The target is the VirK protein from Pseudomonadota.

Target sequence: MKSMLPALLGILLATTANAANDSHLLATFPQIELALNAGKQVGVMVDLSLCTPANADTPPTKTRGGLRIDGYRITSDGTLAFADQHFTIDRDGKPILQFLRYQIRLDGDAELTMVVFNMPSYERKGTSLAYKCAISHGLSFFAPQ

Starting binder sequence: FAEEVKGQRNVADYFLGKDPAVAAELDELMDFLYEVAKSASPEEERAVREFLDAIIKIGQLIDDPAESLEELKELEAQARAYLS

The predicted pose of the binder on its target:
């Protein structure tokens, strides 16, 4: 009883486990928007194993990743939109340009879209993939204290 | 450099080519940037890269075709003013 309760309190107080760089979870759309409007650096943790393919043709995946929101828009319908791109190497060692687009709705539903182009040809590689996620379910948002 | 701009047109077309009015404005802007790119100085090359990045961001971040069109027209005006 004593060890489990201190461990739970220690987990709740485990912000000390990140003592060198404390950050906190932004669990709602208004919290994310407030942090962005205050000019804070908002980090995003991606775990596609917690997302659902948006259609039957998108295969499930366990891909995990992260980004810092560098540029974003709140579109006219209130959607938070941001993106990432990577010039990187595919599994066969071939150069690719990967685009990721993130759309977060006011109700906390989210979608991630991925498209890949072969380099240096700029020809599209494969089909676009789409995943349904949600705030704190596949897409987790963090800001410094 | 001009060949890279032609390649980036494929990316821009993917994001912005679905709506006919947006696609038409995109074509005008991309044709202008390609013409600049054919004989671009190093400074002009940097500017063209910045305009290309902005075009692709419009396509990635904006779903509303009317809003995308307005943004592209403004960007074209900026590009023509800066690069002419």
């Amino acid at each position: 009883m004593k060890s489990m309760l201190p461990a739970l309190l220690g987990i709740l107080l485990a912000t000390t486990a990140n003592a060198a760089n404390d950050s906190h979870l932004l669990a709602t759309f208004p919290q994310i928007e407030l942090a962005l409007n205050a000019g804070k650096q908002v980090g995003v943790m991606v775990d596609l194993s917690l997302c659902t393919p948006a259609n039957a043709d998108t295969p499930p995946t366990k891909t995990r990743g992260g980004l810092r929101i560098d540029g974003y828009r709140i579109t006219s319908d209130g959607t938070l939109a941001f993106a990432d791109q990577h010039f990187t190497i595919d599994r066969d060692g071939k150069p690719i340009l990967q685009f990721l687009r993130y759309q977060i709705r006011l109700d906390g539903d989210a979608e991630l879209t991925m498209v890949v182009f072969n380099m240096p040809s700029y020809e599209r590689k494969g089909t676009s993939l789409a995943y349904k996620c949600a705030i704190s379910h596949g897409l987790s948002f963090f800001a410094p204290q | 450099f001009a060949e890279e701009v032609k390649g980036q047109r494929n990316v821009a077309d993917y994001f912005l080519g679905k709506d006919p009015a947006v696609a038409a404005e995109l074509d005008e802007l991309m044709d202008f940037l390609y013409e600049v790119a054919k004989s671009a100085s190093p400074e002009e090359e940097r500017a063209v890269r910045e305009f290309l990045d902005a075009i692709i961001k419009i396509g990635q971040l904006i779903d509303d075709p009317a809003e995308s069109l307005e943004e592209l027209k403004e960007l074209e005006a900026q590009a023509r003013a800066y690069l002419s």

None of these binders has been made or tested, and every structure and binding effect here is a computed prediction.

## Variant 1: positions 7 and 60

What does G7R+Q60L in the starting binder do to target engagement?

Engagement is predicted to strengthen, and this variant becomes the baseline. In helix 1, G7 only grazes target Y122, whereas R7 packs against target S121 and Y122 and hydrogen-bonds to the backbone of target P120. In helix 3, L60 keeps the glutamine's contact with target A83, adds target F99 and forms a backbone hydrogen bond to target R101. Leucine plausibly suits this nonpolar patch, but either mutation could account for the gain.

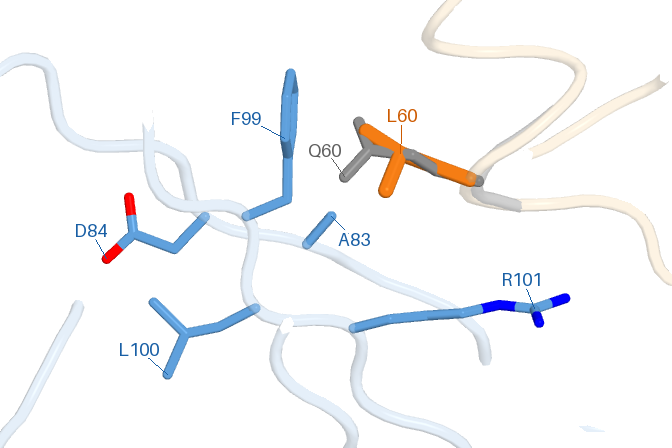
Q60L is shown near target A83, F99 and R101, with the old side chain gray, the new one orange and target residues blue. Only one of the repeated predictions is pictured each time, with dashes for its possible hydrogen bonds; the text goes by what most predictions agree on, which may be fewer bonds.

## Variant 2: positions 10 and 11

If N10W+V11Y were the only difference from the baseline, would binding remain the same?

No, predicted binding falls sharply, so the baseline stays. In helix 1, N10 hydrogen-bonds to the target backbone at S121 and Y122, while V11 nestles against target F99, F117 and Y122. Neither new residue can be placed reliably. The large rings may not fit, though there are no dependable contacts to confirm this.

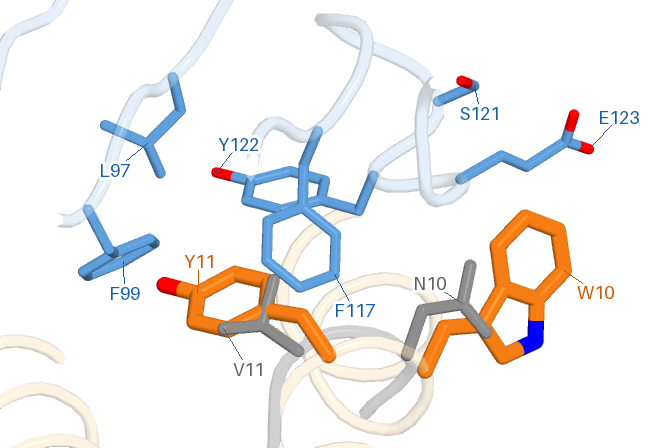
N10W+V11Y is shown with target F99, F117, S121 and Y122.

## Variant 3: positions 62 and 63

Would a binder carrying I62Y+D63H lose grip on the target?

No, its modelled grip tightens, and both loop mutations join the baseline. Y62 lies against target R73 as isoleucine does, but adds a hydrogen bond to it and a backbone hydrogen bond to target R101. D63's salt bridge to target R101 and hydrogen bond to target Q103 give way to H63 packing against target T75, T79 and Q103 and hydrogen-bonding to target D77. Together the changes apparently outweigh the loss of binder L61's contact with target A81 and binder E71's salt bridge to target R73.

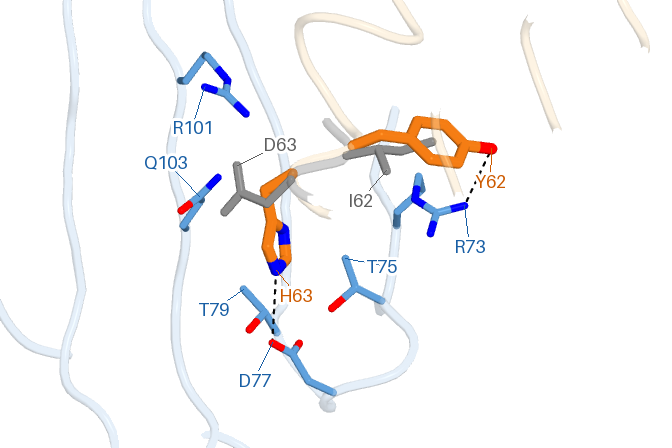
I62Y+D63H appears beside target R73, T75, D77, R101 and Q103.

## Variant 4: positions 7 and 60

Does R7W+L60N improve or worsen binding?

It worsens predicted binding greatly and is dropped. W7 still rests on target S121 and Y122 but lacks arginine's hydrogen bond to target P120. N60 keeps target A83 and the backbone bond to target R101, yet no longer packs against target F99 or R101, perhaps because a polar amide replaces leucine's hydrocarbon poorly. A baseline salt bridge from binder E67 to target R73 also disappears.

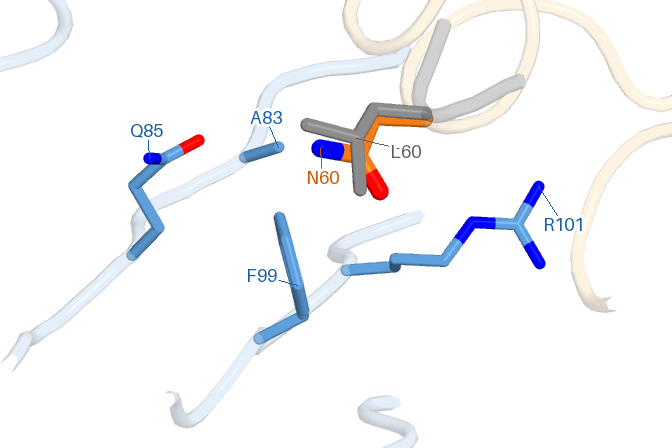
L60N is shown with target A83, Q85, F99 and R101.

## Variant 5: positions 29 and 63

What consequence would you expect from L29F+H63D?

Weaker engagement is predicted, so neither mutation is kept. Position 29, in helix 2, has no lasting target contact with either side chain. D63 contacts target Q103 and forms a salt bridge to target R105, but gives up histidine's contacts with target T75, T79 and D77. Binder E71 replaces E67 as the partner of target R73. Aspartate may be less welcome near the target's acidic D77, although L29F could also affect the binder's fold.

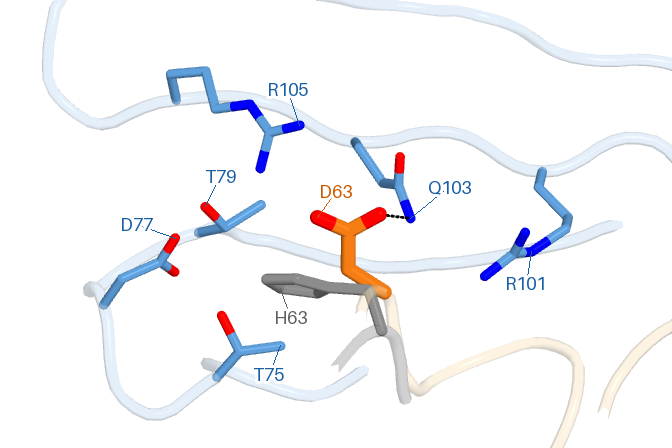
H63D appears among target T75, D77, T79, Q103 and R105.

## Variant 6: positions 56 and 67

With I56E+E67Q as the only change, would binding hold steady?

No, it is computed to decrease, and the baseline stands. E56, in helix 3, still meets target F99, but sets a charge against a ring that isoleucine probably suits better. In helix 4, E67 forms a salt bridge to target R73 and a hydrogen bond to target S76, while neutral Q67 holds no stable contact. Binder Y62 also loses its backbone bond to target R101.

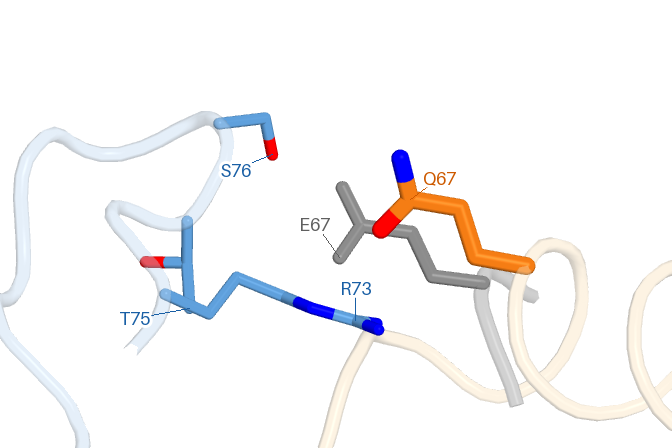
E67Q is shown beside target R73, T75 and S76.

## Variant 7: positions 10 and 63

If the N10R+H63D variant were made, would its grip loosen?

No, its predicted grip stays about the same, and the baseline is retained. R10 hydrogen-bonds to the target backbone at S121 instead of Y122 and adds a salt bridge to target E123. D63 replaces histidine's broader contacts with a hydrogen bond to target Q103, and binder Y62 loses its backbone bond to target R101. A gain and a loss may cancel, or both effects may be small.

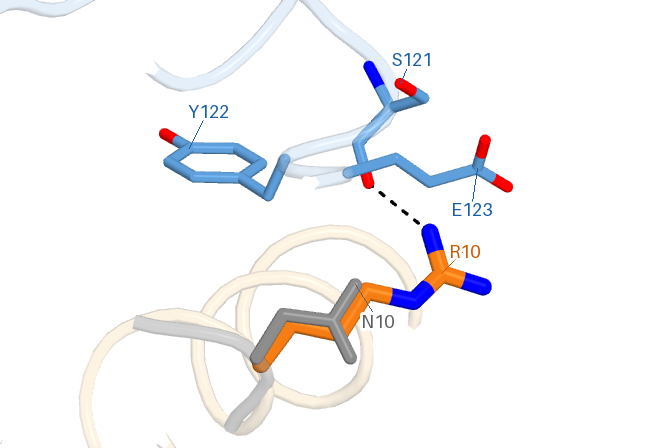
N10R appears with target S121, Y122 and E123.

## Variant 8: positions 61 and 67

Can you tell whether L61A+E67N helps or harms binding?

It harms predicted binding and is set aside. L61, in helix 3, packs against target R73 and F82 and makes a backbone hydrogen bond to that arginine. The smaller alanine keeps only the packing with target R73. N67 merely brushes target S76, and binder H63 loses its bond to target D77. Binder E71 takes over the salt bridge to target R73, apparently without making up the difference.

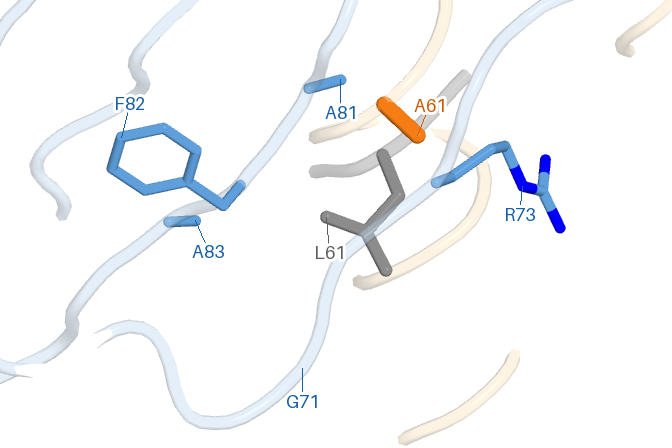
L61A is shown near target R73, A81 and F82.

## Variant 9: positions 7 and 11

How should R7H+V11W affect target engagement?

Much weaker engagement is expected, so the baseline is unchanged. H7 stays against target S121 and Y122 without bonding to target P120. W11 touches target F117 and Y122 but loses valine's contact with target F99, suggesting that the bulky ring cannot settle in the same space. Farther away, binder E67 loses its salt bridge to target R73.

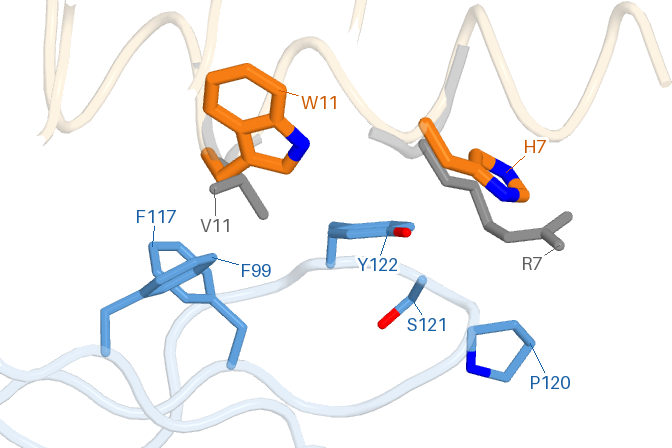
R7H+V11W appears with target F99, F117, P120 and Y122.

## Variant 10: positions 7 and 10

Would binding be unchanged if only R7Y+N10A set a variant apart from the baseline?

No, modelled binding drops steeply, and the pair is discarded. Of arginine's partners, Y7 retains only target Y122. A10 has no side-chain amide to bond to the target backbone and scarcely reaches target F117 and Y122. Both positions thus lose their hydrogen bonds to this target loop, which may loosen helix 1. Target R73 also loses its packing with binder L61 and its salt bridge with binder E67.

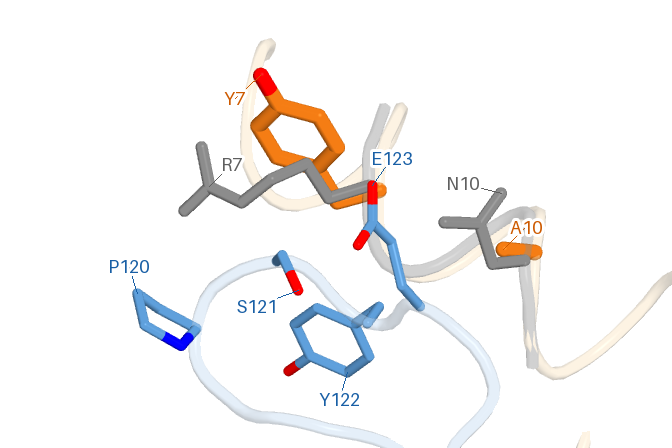
R7Y+N10A is shown along target P120, S121, Y122 and E123.

## Variant 11: positions 7 and 63

Would R7N+H63D cost the binder some of its grip?

Yes, its grip is predicted to loosen, so the baseline remains. N7 touches target S121 and Y122 but seems too short to bond to target P120. D63 recovers its original salt bridge to target R101 and hydrogen bond to target Q103, at the expense of histidine's contacts with target T75, T79 and D77. Restoring a salt bridge does not guarantee a better variant.

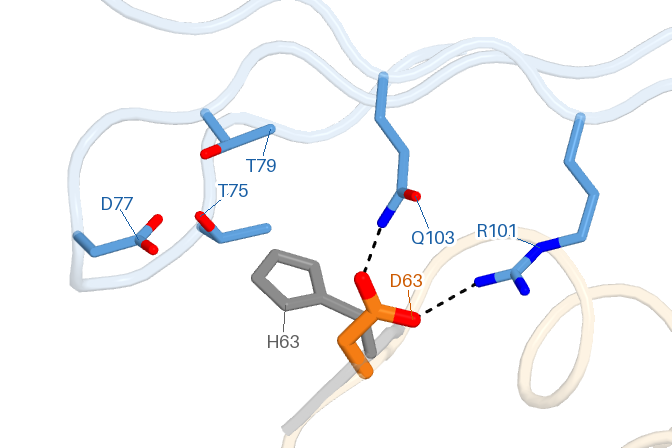
H63D appears near target T75, D77, R101 and Q103.

## Variant 12: positions 7 and 60

Is binding better or worse with R7L+L60Q?

It is computed to be worse, and neither mutation carries forward. L7 lies against target Y122, but its side chain cannot donate a hydrogen bond to target P120. Q60, the starting residue, keeps target A83 and the backbone bond to target R101 while losing leucine's packing against target F99 and R101. Binder F15 also parts from target V115. Reduced nonpolar contact probably contributes.

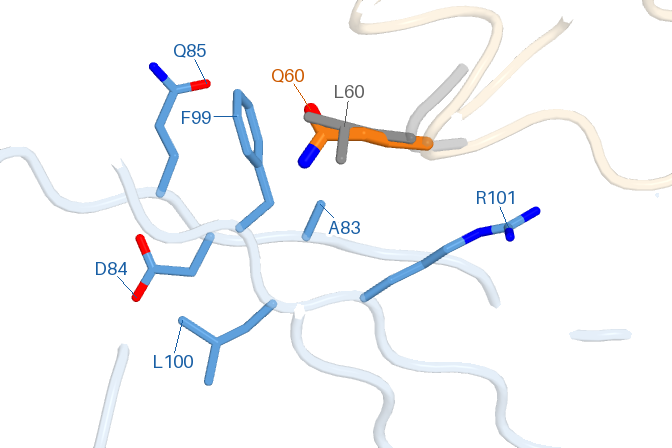
L60Q is shown with target A83, F99 and R101.

## Variant 13: positions 4 and 7

What is the likely effect of E4D+R7Y on engagement?

Predicted engagement weakens, leaving the baseline in place. Either acid at position 4, in helix 1, only skims target Y122, so the likelier cause is Y7 losing arginine's contacts with target P120 and S121. The setback is smaller than with R7Y+N10A, which suggests that binder N10 makes a contribution of its own.

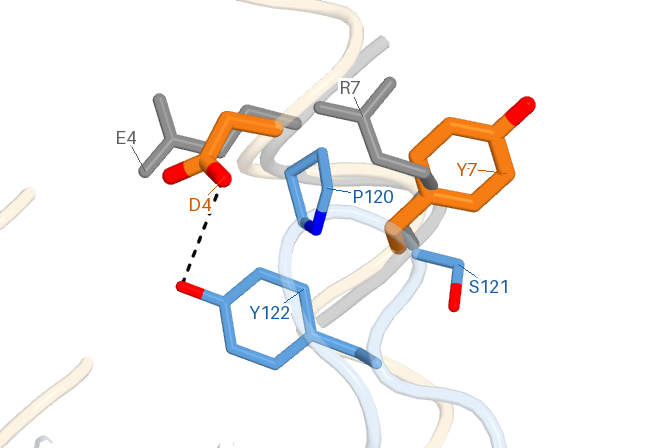
E4D+R7Y appears beside target P120, S121 and Y122.

## Variant 14: positions 28 and 63

If the baseline changed only by E28K+H63T, would binding stay the same?

No, it is predicted to increase, and this variant becomes the baseline. Position 28, in helix 2, has no persistent target contact before or after. T63 rests on target T75 alone, giving up histidine's contacts with target D77, T79 and Q103. The contacts do not explain the gain, and neither mutation can be credited separately.

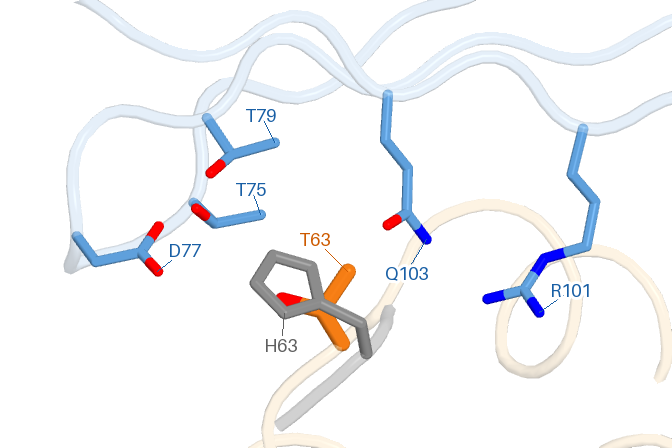
H63T is shown among target T75, D77, T79 and Q103.

## Variant 15: positions 10 and 62

Would the N10R+Y62I variant hold the target less firmly?

Yes, its modelled grip loosens, and it is not adopted. R10 again trades the bond to the backbone of target Y122 for one to target S121 and a salt bridge to target E123. I62 packs against target R73, as Y62 does in this baseline, but binder F15 and L60 both stop packing against target R101. Tyrosine may help organize that region, although N10R could share the blame.

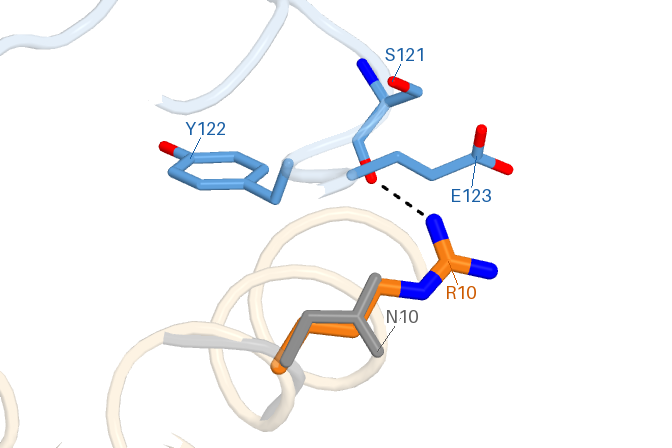
N10R appears next to target S121, Y122 and E123.

## Variant 16: positions 15 and 67

Does F15L+E67Q strengthen or weaken binding?

It weakens predicted binding severely, so the baseline holds. F15, in helix 1, spans target F99, R101 and V115, whereas the smaller leucine makes no sustained contact. Q67 hydrogen-bonds to target R73 but loses the salt bridge and the bond to target S76. Removing the aromatic ring and removing the charge may both matter.

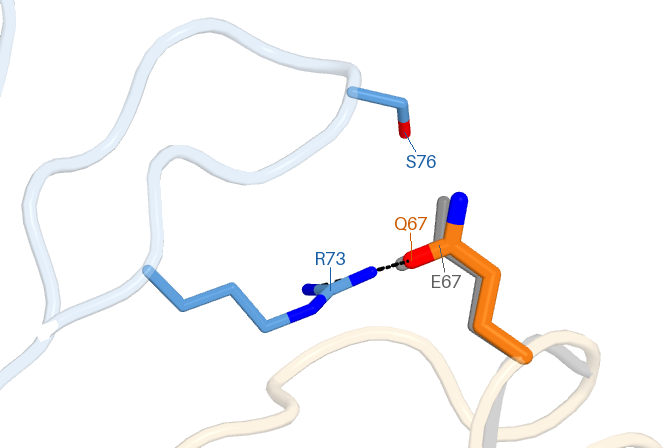
E67Q is shown with target R73 and S76.

## Variant 17: positions 60 and 67

What would you predict for target engagement with L60R+E67A?

Computed engagement is far weaker, and the variant is dropped. R60 still touches target A83 and F99 and adds a hydrogen bond to target Q85. It keeps the backbone bond to target R101 but no longer packs against it, perhaps because both are positive. A67 hardly reaches target R73 and cannot replace glutamate's salt bridge or its bond to target S76.

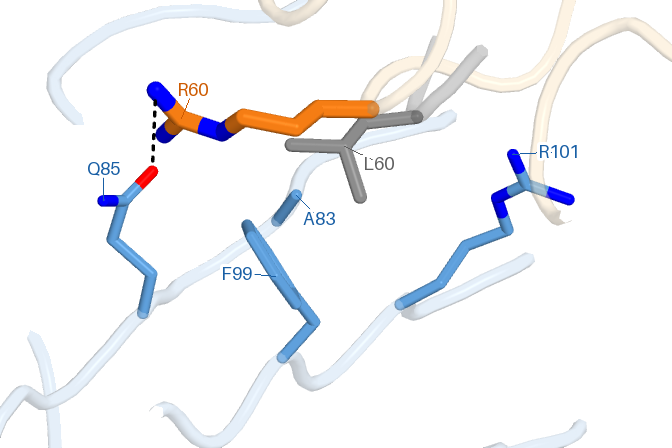
L60R appears among target A83, Q85, F99 and R101.

## Variant 18: positions 8 and 15

Would binding match the baseline's if Q8K+F15R were the sole difference?

No, a large decrease is predicted, and neither mutation is kept. K8, in helix 1, stays against target Y122 but loses glutamine's hydrogen bond to it. R15 abandons target F99 and V115 and brings a positive charge close to target R101. Lost nonpolar packing and charge repulsion are both plausible causes.

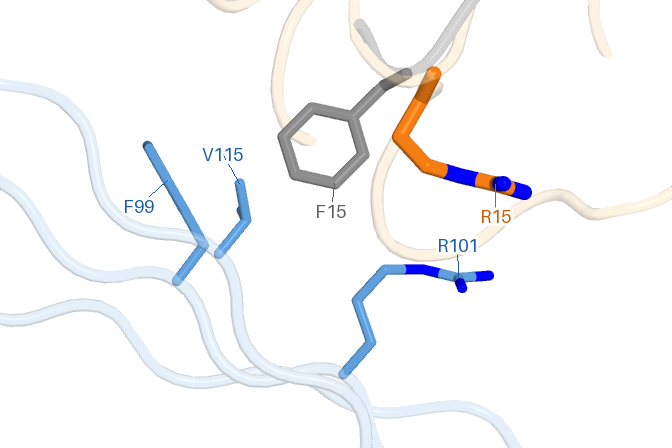
F15R is shown beside target F99, R101 and V115.

## What the target wants

The best design is variant 14, which carries G7R+E28K+Q60L+I62Y+D63T relative to the start and is predicted to bind far better.

Final binder sequence: FAEEVKRQRNVADYFLGKDPAVAAELDKLMDFLYEVAKSASPEEERAVREFLDAIIKIGLLYTDPAESLEELKELEAQARAYLS

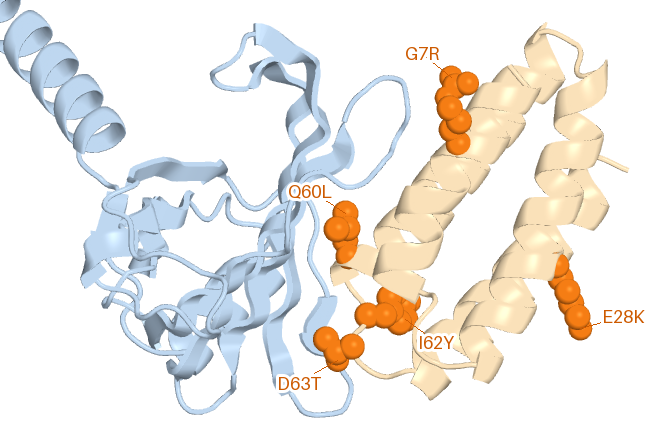
The final complex is shown with the target pale blue, the binder pale orange and side chains that differ from the start as orange spheres.

The predictions favor nonpolar and aromatic side chains over the target strands bearing A83, F99, V115 and F117. The binder supplies compact V11, aromatic Y14 and F15, and aliphatic I56 and L60. Along the target loop from P120 to Y122, they favor hydrogen bonding, supplied by binder R7, Q8 and N10. Around target R73, they favor packing from binder L61 and Y62 and a negative charge at binder position 67. At binder position 63, a small neutral threonine is enough.

Because the mutations come in pairs, each preference is an inference. On that evidence, the predictions argue against replacing binder R7, putting large rings at 10 or 11, trimming 10, 15 or 61, placing polar or charged residues at 15, 56 or 60, and neutralizing 67. In particular, they favor keeping the binder's positive charges away from target R101 and keeping target F99 covered by nonpolar side chains.